Sequence variants of a nanobody against a Microbacteriaceae polyketide cyclase

The target is a Microbacteriaceae protein annotated as "polyketide cyclase / dehydrase and lipid transport".

Target sequence: MPTDAPTDDRAALPPRPARHTVLRSFAGHLDAAPDAVFAAIRQRMSDLPGVWVDVAGREIVQQGTWWYRGEYRVMAEPLDEDAEPGAAAGTRVEHEIVNVAQRPHWAGPVIGRRLLAEAPYAFHSLLSEIAAELDPETETEDETDPVD

Starting nanobody (VHH), numbered sequentially rather than by an antibody scheme: QVQLVESGGGLVQPGGSLRLSCAASGFTFSDYSMNWVRQPPGKGLEWVSGINANGTVKTYADSVEGRFTIIRDNDKKMVYLQMTSLKTEDTAVYYCAKDANPGNRFIVGAGYLDSEGQGTQVTVSS

This is the structural model for those sequences.
Amino acid sequence: MPTDAPTDDRAALPPRPARHTVLRSFAGHLDAAPDAVFAAIRQRMSDLPGVWVDVAGREIVQQGTWWYRGEYRVMAEPLDEDAEPGAAAGTRVEHEIVNVAQRPHWAGPVIGRRLLAEAPYAFHSLLSEIAAELDPETETEDETDPVD
Amino acid sequence: QVQLVESGGGLVQPGGSLRLSCAASGFTFSDYSMNWVRQPPGKGLEWVSGINANGTVKTYADSVEGRFTIIRDNDKKMVYLQMTSLKTEDTAVYYCAKDANPGNRFIVGAGYLDSEGQGTQVTVSS
């Protein structure tokens, strides 16, 4: 008996509006599993309005009501160049910030200028925090032995 | 006193390669993310690439992705930028930069750059 259980794989990502301009494009590389990285990004975006998620494709779109559209795409990649097919994979994350303001289109980058200026550092910080959370080792360097 | 000393720049033709180096001292290098930023002639600073403290995360501006590789060596306290397929648009003074805080967090803005060196000039010209 088939069930219409609430699966979220029905959510088609909204396409970019016909009028759009890519303002920022970044790529990041992590030594962590792609599904874990994707889940961590999704979790951090779970409280934001206007978010669509394609779990099977590992894509997320956040589109506001005016100018901002943020896109994430998460892909497997070999951990090193010599890795065999099917070996443990690392992750490539692509992130684009797209101006989708329709009228006036030019106002998007003006209003968003602070966000755009900080975007590279915010992207790196996001991935760095995810990598730290997924790292099972917690390093504590204390050269002082406990007192007997 | 934090010191970051960049080297390895030069004059190269389009399509050429260079490897930039950054020697770090005066802080616990392995605790901090490191970045490369550049300043093209007559323009402001432009972020190029970042690497987290243990090297497990590397990030790039789209304009350099696939052409540049950031590398760190925590034992030698060095950061490198391997540049290939160079374009005239890559002409700039390149600086390495330390995050202001330990851990895997970036802090945005000009006040987060701790470079005190002159940078290293890269000129891509036919």

All structures and effects here are computed predictions, and none has been checked by experiment.

1. G50Y puts a large aromatic side chain at the start of the binder's CDR2. The starting design, our first running best, has no reliable placement on the target, so the glycine's contacts are unknown. The likely effect of G50Y is that predicted binding gets weaker. The variant cannot be placed reliably either. Tyrosine may need more room than this site offers, but no contacts confirm that.

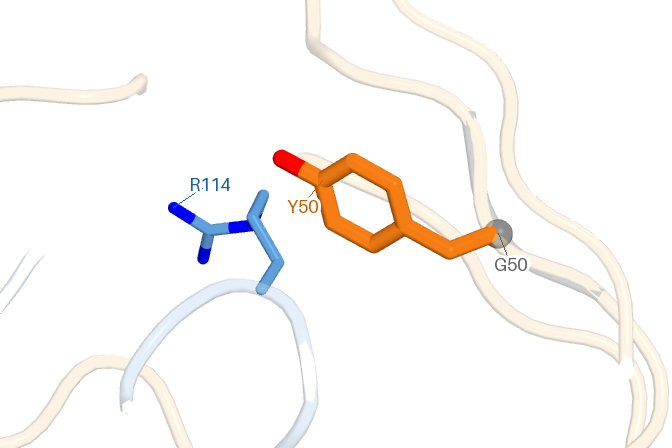
G50Y near target R114, with the old binder laid onto the new pose, the old residue in gray, the new one in orange and the target in blue. The close-ups each come from a single predicted structure, whose polar contacts are dashed; a bond that most other predictions lack is treated as absent in the text.

2. V57G and N104G remove a side chain each from CDR2 and CDR3, neither with a known partner at this stage. The modelled interaction loses strength against the running best. The pose stays uncertain. Two glycines mean less surface for packing and floppier loops, a plausible cost that cannot be assigned to either one.

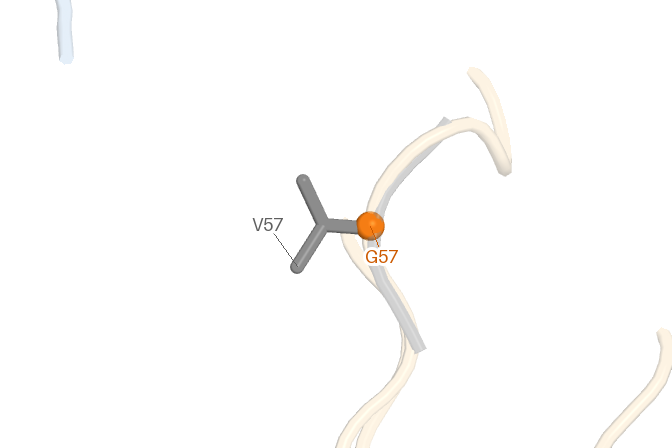
V57G, with the old binder laid onto the new pose and no target residue close enough to draw.

3. T59E replaces a threonine in the strand after CDR2, whose contacts are also unresolved. In silico, T59E should lower affinity for the target. Again no dependable pose emerges. Threonine is compact and suits a β-strand, so the longer, charged glutamate may be a poorer fit.

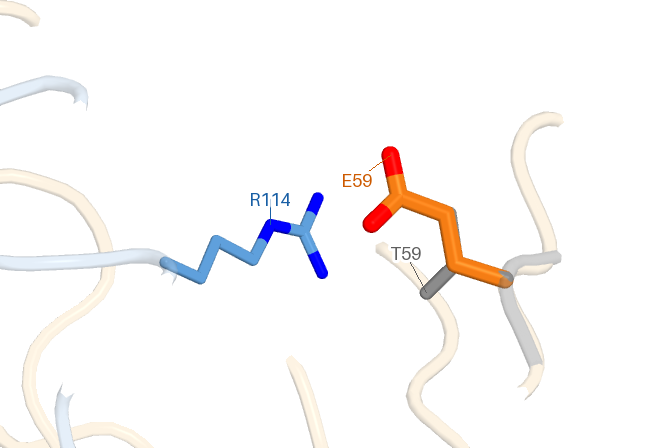
T59E near target R114, with the old binder superimposed on the new pose.

4. I51N and V57L change two hydrophobic CDR2 residues with no assigned target contacts. Set against the running best, this variant is predicted to be a weaker binder. Its placement is too uncertain to explain why. Position 51 usually faces a nanobody's core, where a polar asparagine could unsettle the loop, though the leucine may also contribute.

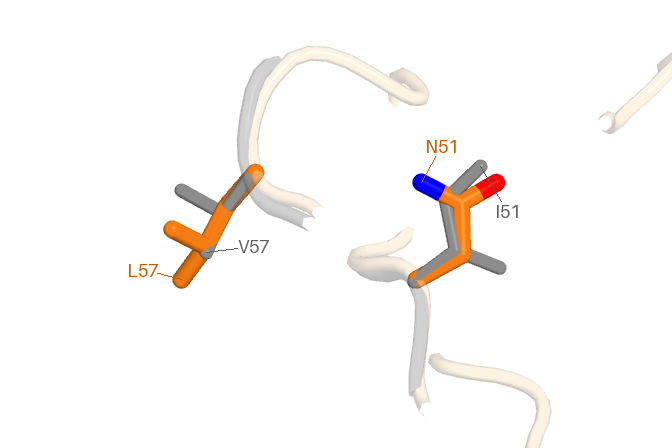
V57L and I51N, with the old binder laid onto the new pose and no target residue within drawing range.

5. N52T and N104Y exchange an asparagine in CDR2 for a β-branched residue and one in CDR3 for an aromatic. What the asparagines touch is undetermined. With this pair, the computed affinity for the target falls. There is still no trustworthy interface to interpret, and the starting design remains the running best.

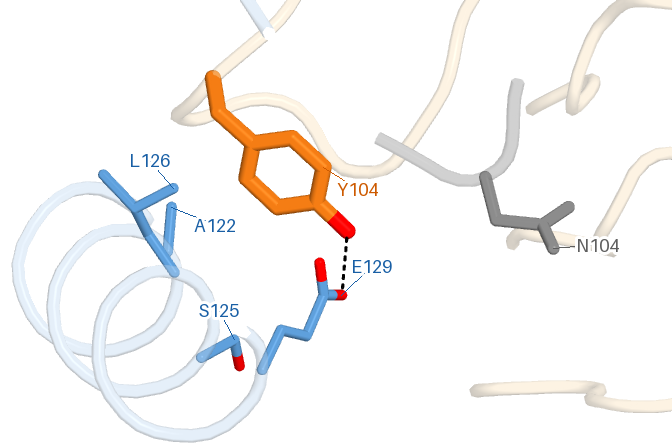
N104Y with target A122, S125, L126 and E129, the old binder laid onto the new pose.

6. F106Q and I107V alter adjacent CDR3 residues with no established contacts, making the first polar and the second smaller. The likely effect is that predicted binding gets much stronger, and both are carried forward. The binder now has a defined pose, in which Q106 grazes S125 and E129 on a target helix and V107 makes no consistent contact. Such sparse contacts hardly explain the gain. A more suitable loop shape is one possibility, and either replacement could be responsible.

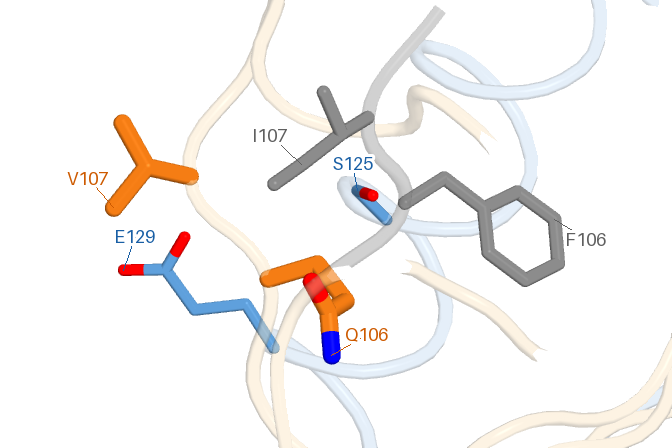
F106Q and I107V with target S125 and E129, the old binder superimposed on the new pose.

7. N104D and Q106F add a negative charge and restore the phenylalanine. In the running best, N104 lightly touches target S128 and E129, while Q106 brushes S125 and E129. The modelled interaction loses a great deal of strength. D104 now rests against target S128, and F106 against Y121 and S125, so closer packing is no guarantee of improvement. Repulsion between the aspartate and target E129 is a reasonable suspicion, but this variant does not separate the two replacements.

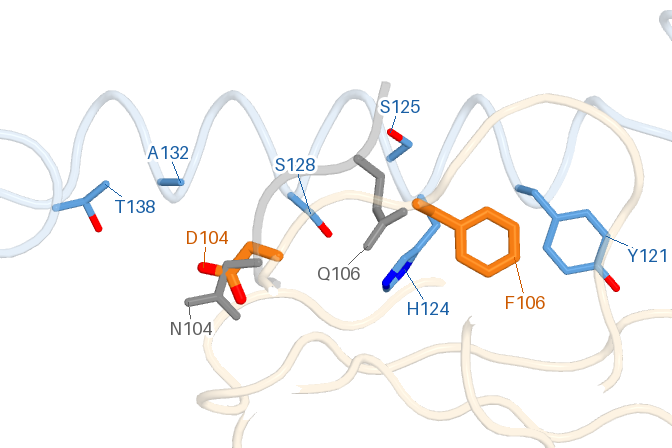
N104D and Q106F with target Y121, H124, S125, S128, A132 and T138.

8. N52Y and R105H introduce rings into CDR2 and CDR3. Beforehand, N52 sits just within reach of target H124 and S128, and R105 skims the acidic E129 and E133. In silico, the pair should lower affinity sharply. The binder no longer settles into a reliable pose. Tyrosine may crowd the helix, and histidine gives up most of the positive charge that suits those glutamates.

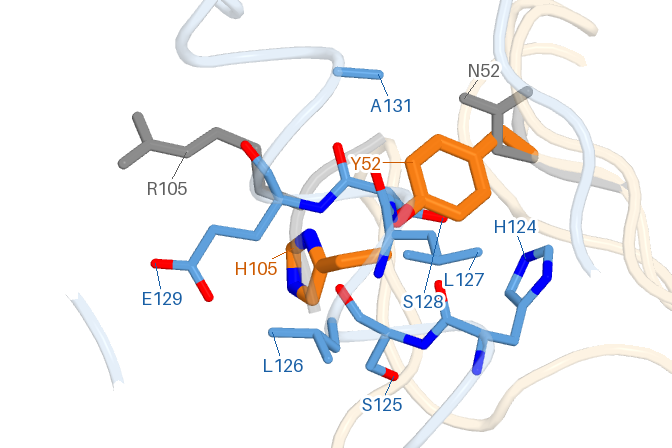
R105H and N52Y with target H124, S125, L126, L127, S128, E129 and A131, the variant laid onto the earlier design's pose.

9. R105Y and L113M replace the same arginine, near target E129 and E133, and a late CDR3 leucine that lies against target Y121. This variant is expected to be a weaker binder than the running best. Y105 leans on target E129, and M113 keeps the contact with Y121. Losing a favorable charge would fit both this result and the one with R105H, although neither changes the arginine alone.

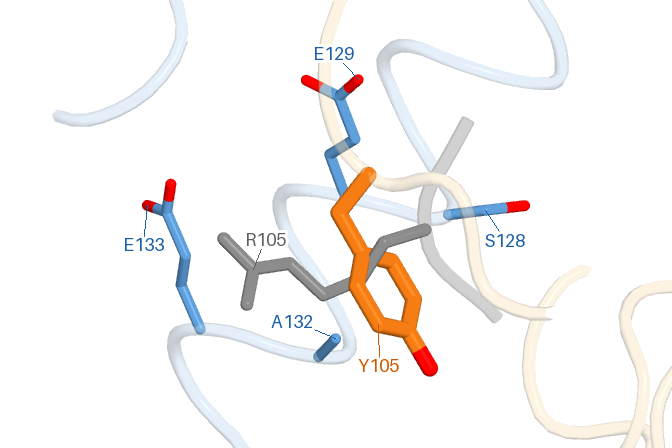
R105Y with target S128, E129, A132 and E133.

10. G111W puts the largest side chain on a CDR3 glycine that only brushes target Y121. With G111W, predicted affinity stays about where it was, and the replacement is not kept. W111 packs against target P120 and Y121, but the pose shifts and the binder's framework residue W47 loses its own contact with Y121. The new packing probably just compensates for the old.

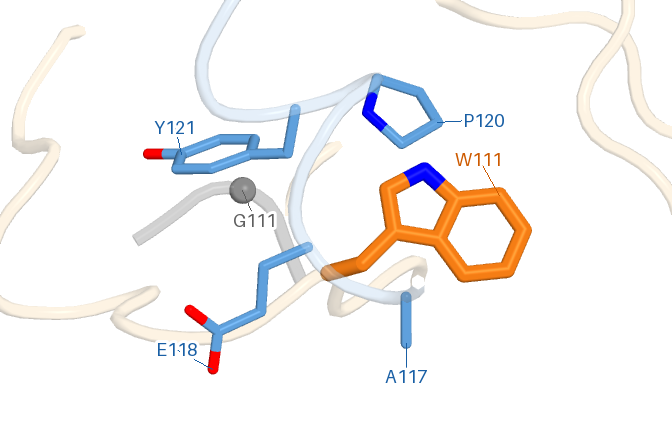
G111W with target A117, E118, P120 and Y121, the old binder laid onto the new pose.

11. S33T adds a methyl group to a CDR1 serine that hydrogen-bonds to target H124. The likely effect of S33T is that modelled binding gets much weaker. No dependable pose remains. Since threonine keeps the hydroxyl, the inference is that the site is tight: the methyl may clash, or turn the hydroxyl away from the histidine.

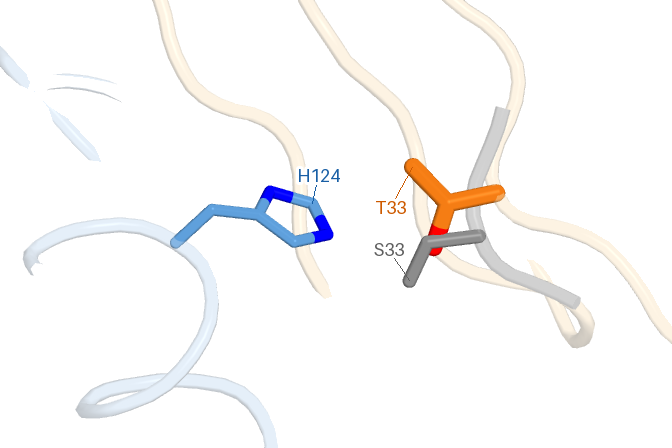
S33T with target H124.

12. Q106F and Y112G add one aromatic ring to CDR3 and remove another. Q106 has glancing contacts with target S125 and E129, and Y112 with E118. The predicted interaction gains strength over the running best, so both replacements are kept. F106 lies against target Y121, while G112 has no persistent partner. Phenylalanine is evidently acceptable at 106 here, unlike in variant 7. Either D104 is the problem there, or removing Y112 lets the loop accommodate F106, and both could be true.

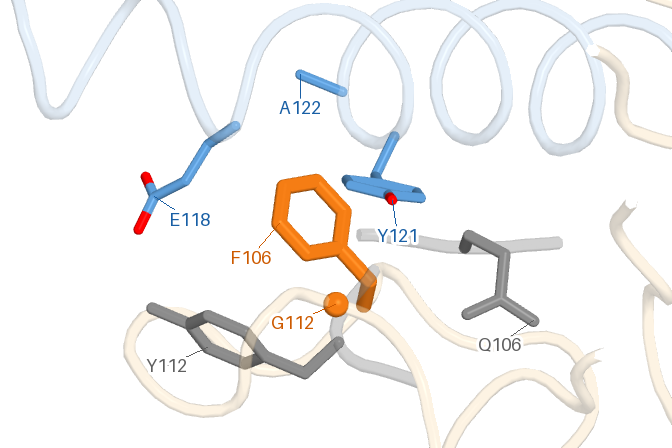
Q106F and Y112G with target E118, Y121 and A122, the old binder superimposed on the new pose.

13. N52D and V57I change the charge of one CDR2 residue and the size of another. N52 lightly contacts target H124, S128 and A131, and V57 nestles against L30 and L127. In silico, these replacements should lower affinity greatly. The pose becomes unreliable, leaving no new contacts to read. Partly burying an aspartate could be costly, and isoleucine could overfill the space beside the two leucines.

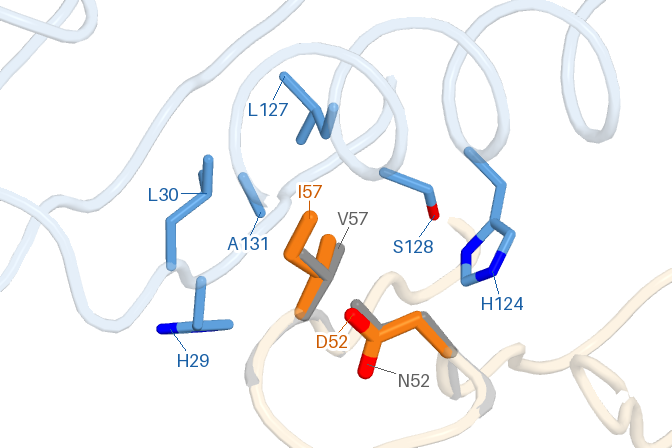
V57I and N52D with target H29, L30, H124, L127, S128 and A131, the variant laid onto the earlier design's pose.

14. A110R places a long, positive side chain at a CDR3 position where alanine makes no regular target contact. Set against the running best, the variant is predicted to be a stronger binder, and it takes over. R110 just reaches target E118. No salt bridge is evident, so looser electrostatic attraction to the glutamate is a plausible reason.

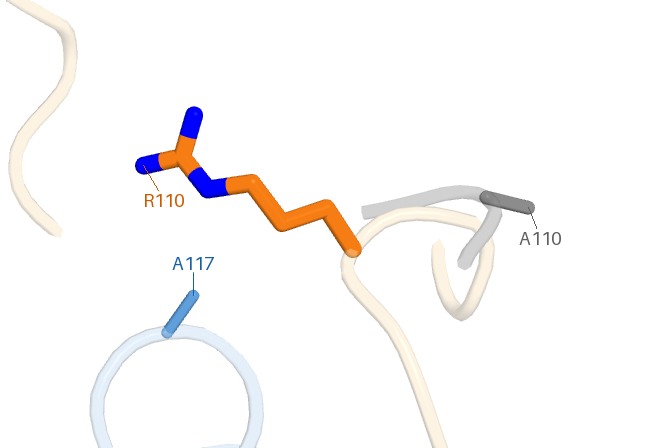
A110R near target A117, with the old binder laid onto the new pose.

15. V108P replaces a CDR3 valine that grazes target E118. With V108P, the computed affinity rises, and the proline is kept. It touches E118 just as lightly, but contacts change elsewhere. Binder N52 gains a backbone hydrogen bond to target H124, while binder T56 loses its main-chain pairing with target D31. Proline may stiffen the loop in a useful shape and subtly reseat the binder.

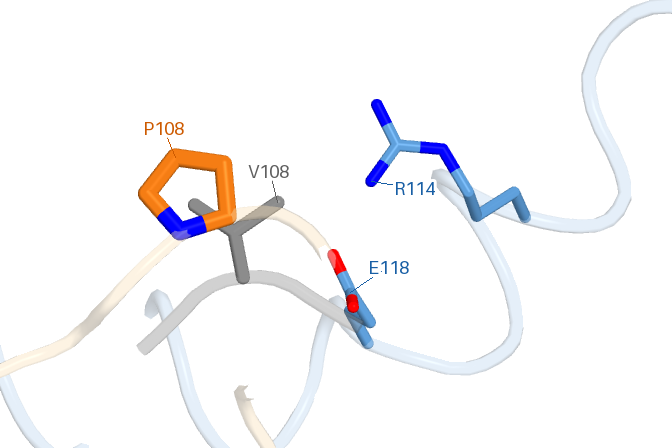
V108P with target R114 and E118.

The overall best is variant 15, which differs from the start by I107V, V108P, A110R and Y112G. It has a confidently modelled interface and is predicted to bind far better than the starting design.

Final sequence: QVQLVESGGGLVQPGGSLRLSCAASGFTFSDYSMNWVRQPPGKGLEWVSGINANGTVKTYADSVEGRFTIIRDNDKKMVYLQMTSLKTEDTAVYYCAKDANPGNRFVPGRGGLDSEGQGTQVTVSS

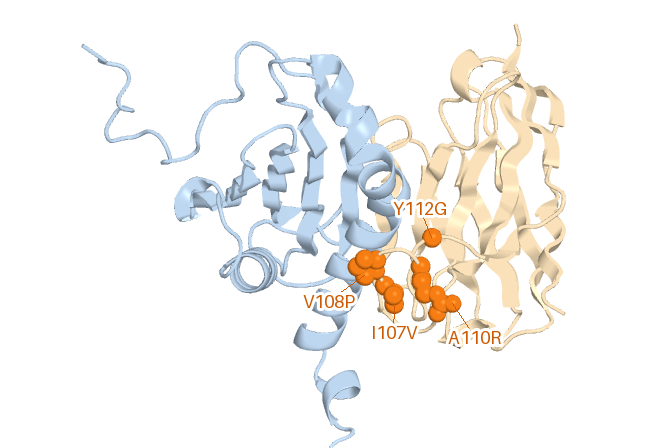
The whole final complex, with the target pale blue, the binder pale orange and the side chains that differ from the start as orange spheres.

The predictions favor a binder that holds a target strand and the neighboring helix together. Along the strand, binder K58, Y60 and D62 pair through their backbones with target H29, A27 and S25, respectively. An acidic residue suits binder position 65, where glutamate hydrogen-bonds to target H29 and forms a salt bridge with R92. A modest hydrophobe, binder V57, fits against target L30, L127 and S128.

Around target H124, the models favor small polar residues: binder S33, N52 and T59 all form hydrogen bonds with it. Target Y121 takes aromatic and aliphatic partners in binder W47, F106 and L113. CDR3 adds backbone hydrogen bonds from N104 and F106 to target S125, and from G109 to target E118. Near E118, proline at binder position 108 and arginine at 110 each improve predicted binding as single replacements, whereas V107 and G112 are supported only as members of pairs.

The clearest things to avoid are extra bulk at binder position 33 and, at least in the starting design, tyrosine at 50 or glutamate at 59. Paired replacements also argue, less directly, for keeping N52, V57, N104 and R105, and against placing an acid beside target E129. A large added ring offers no predicted benefit when it costs an existing contact, as W111 does at target Y121.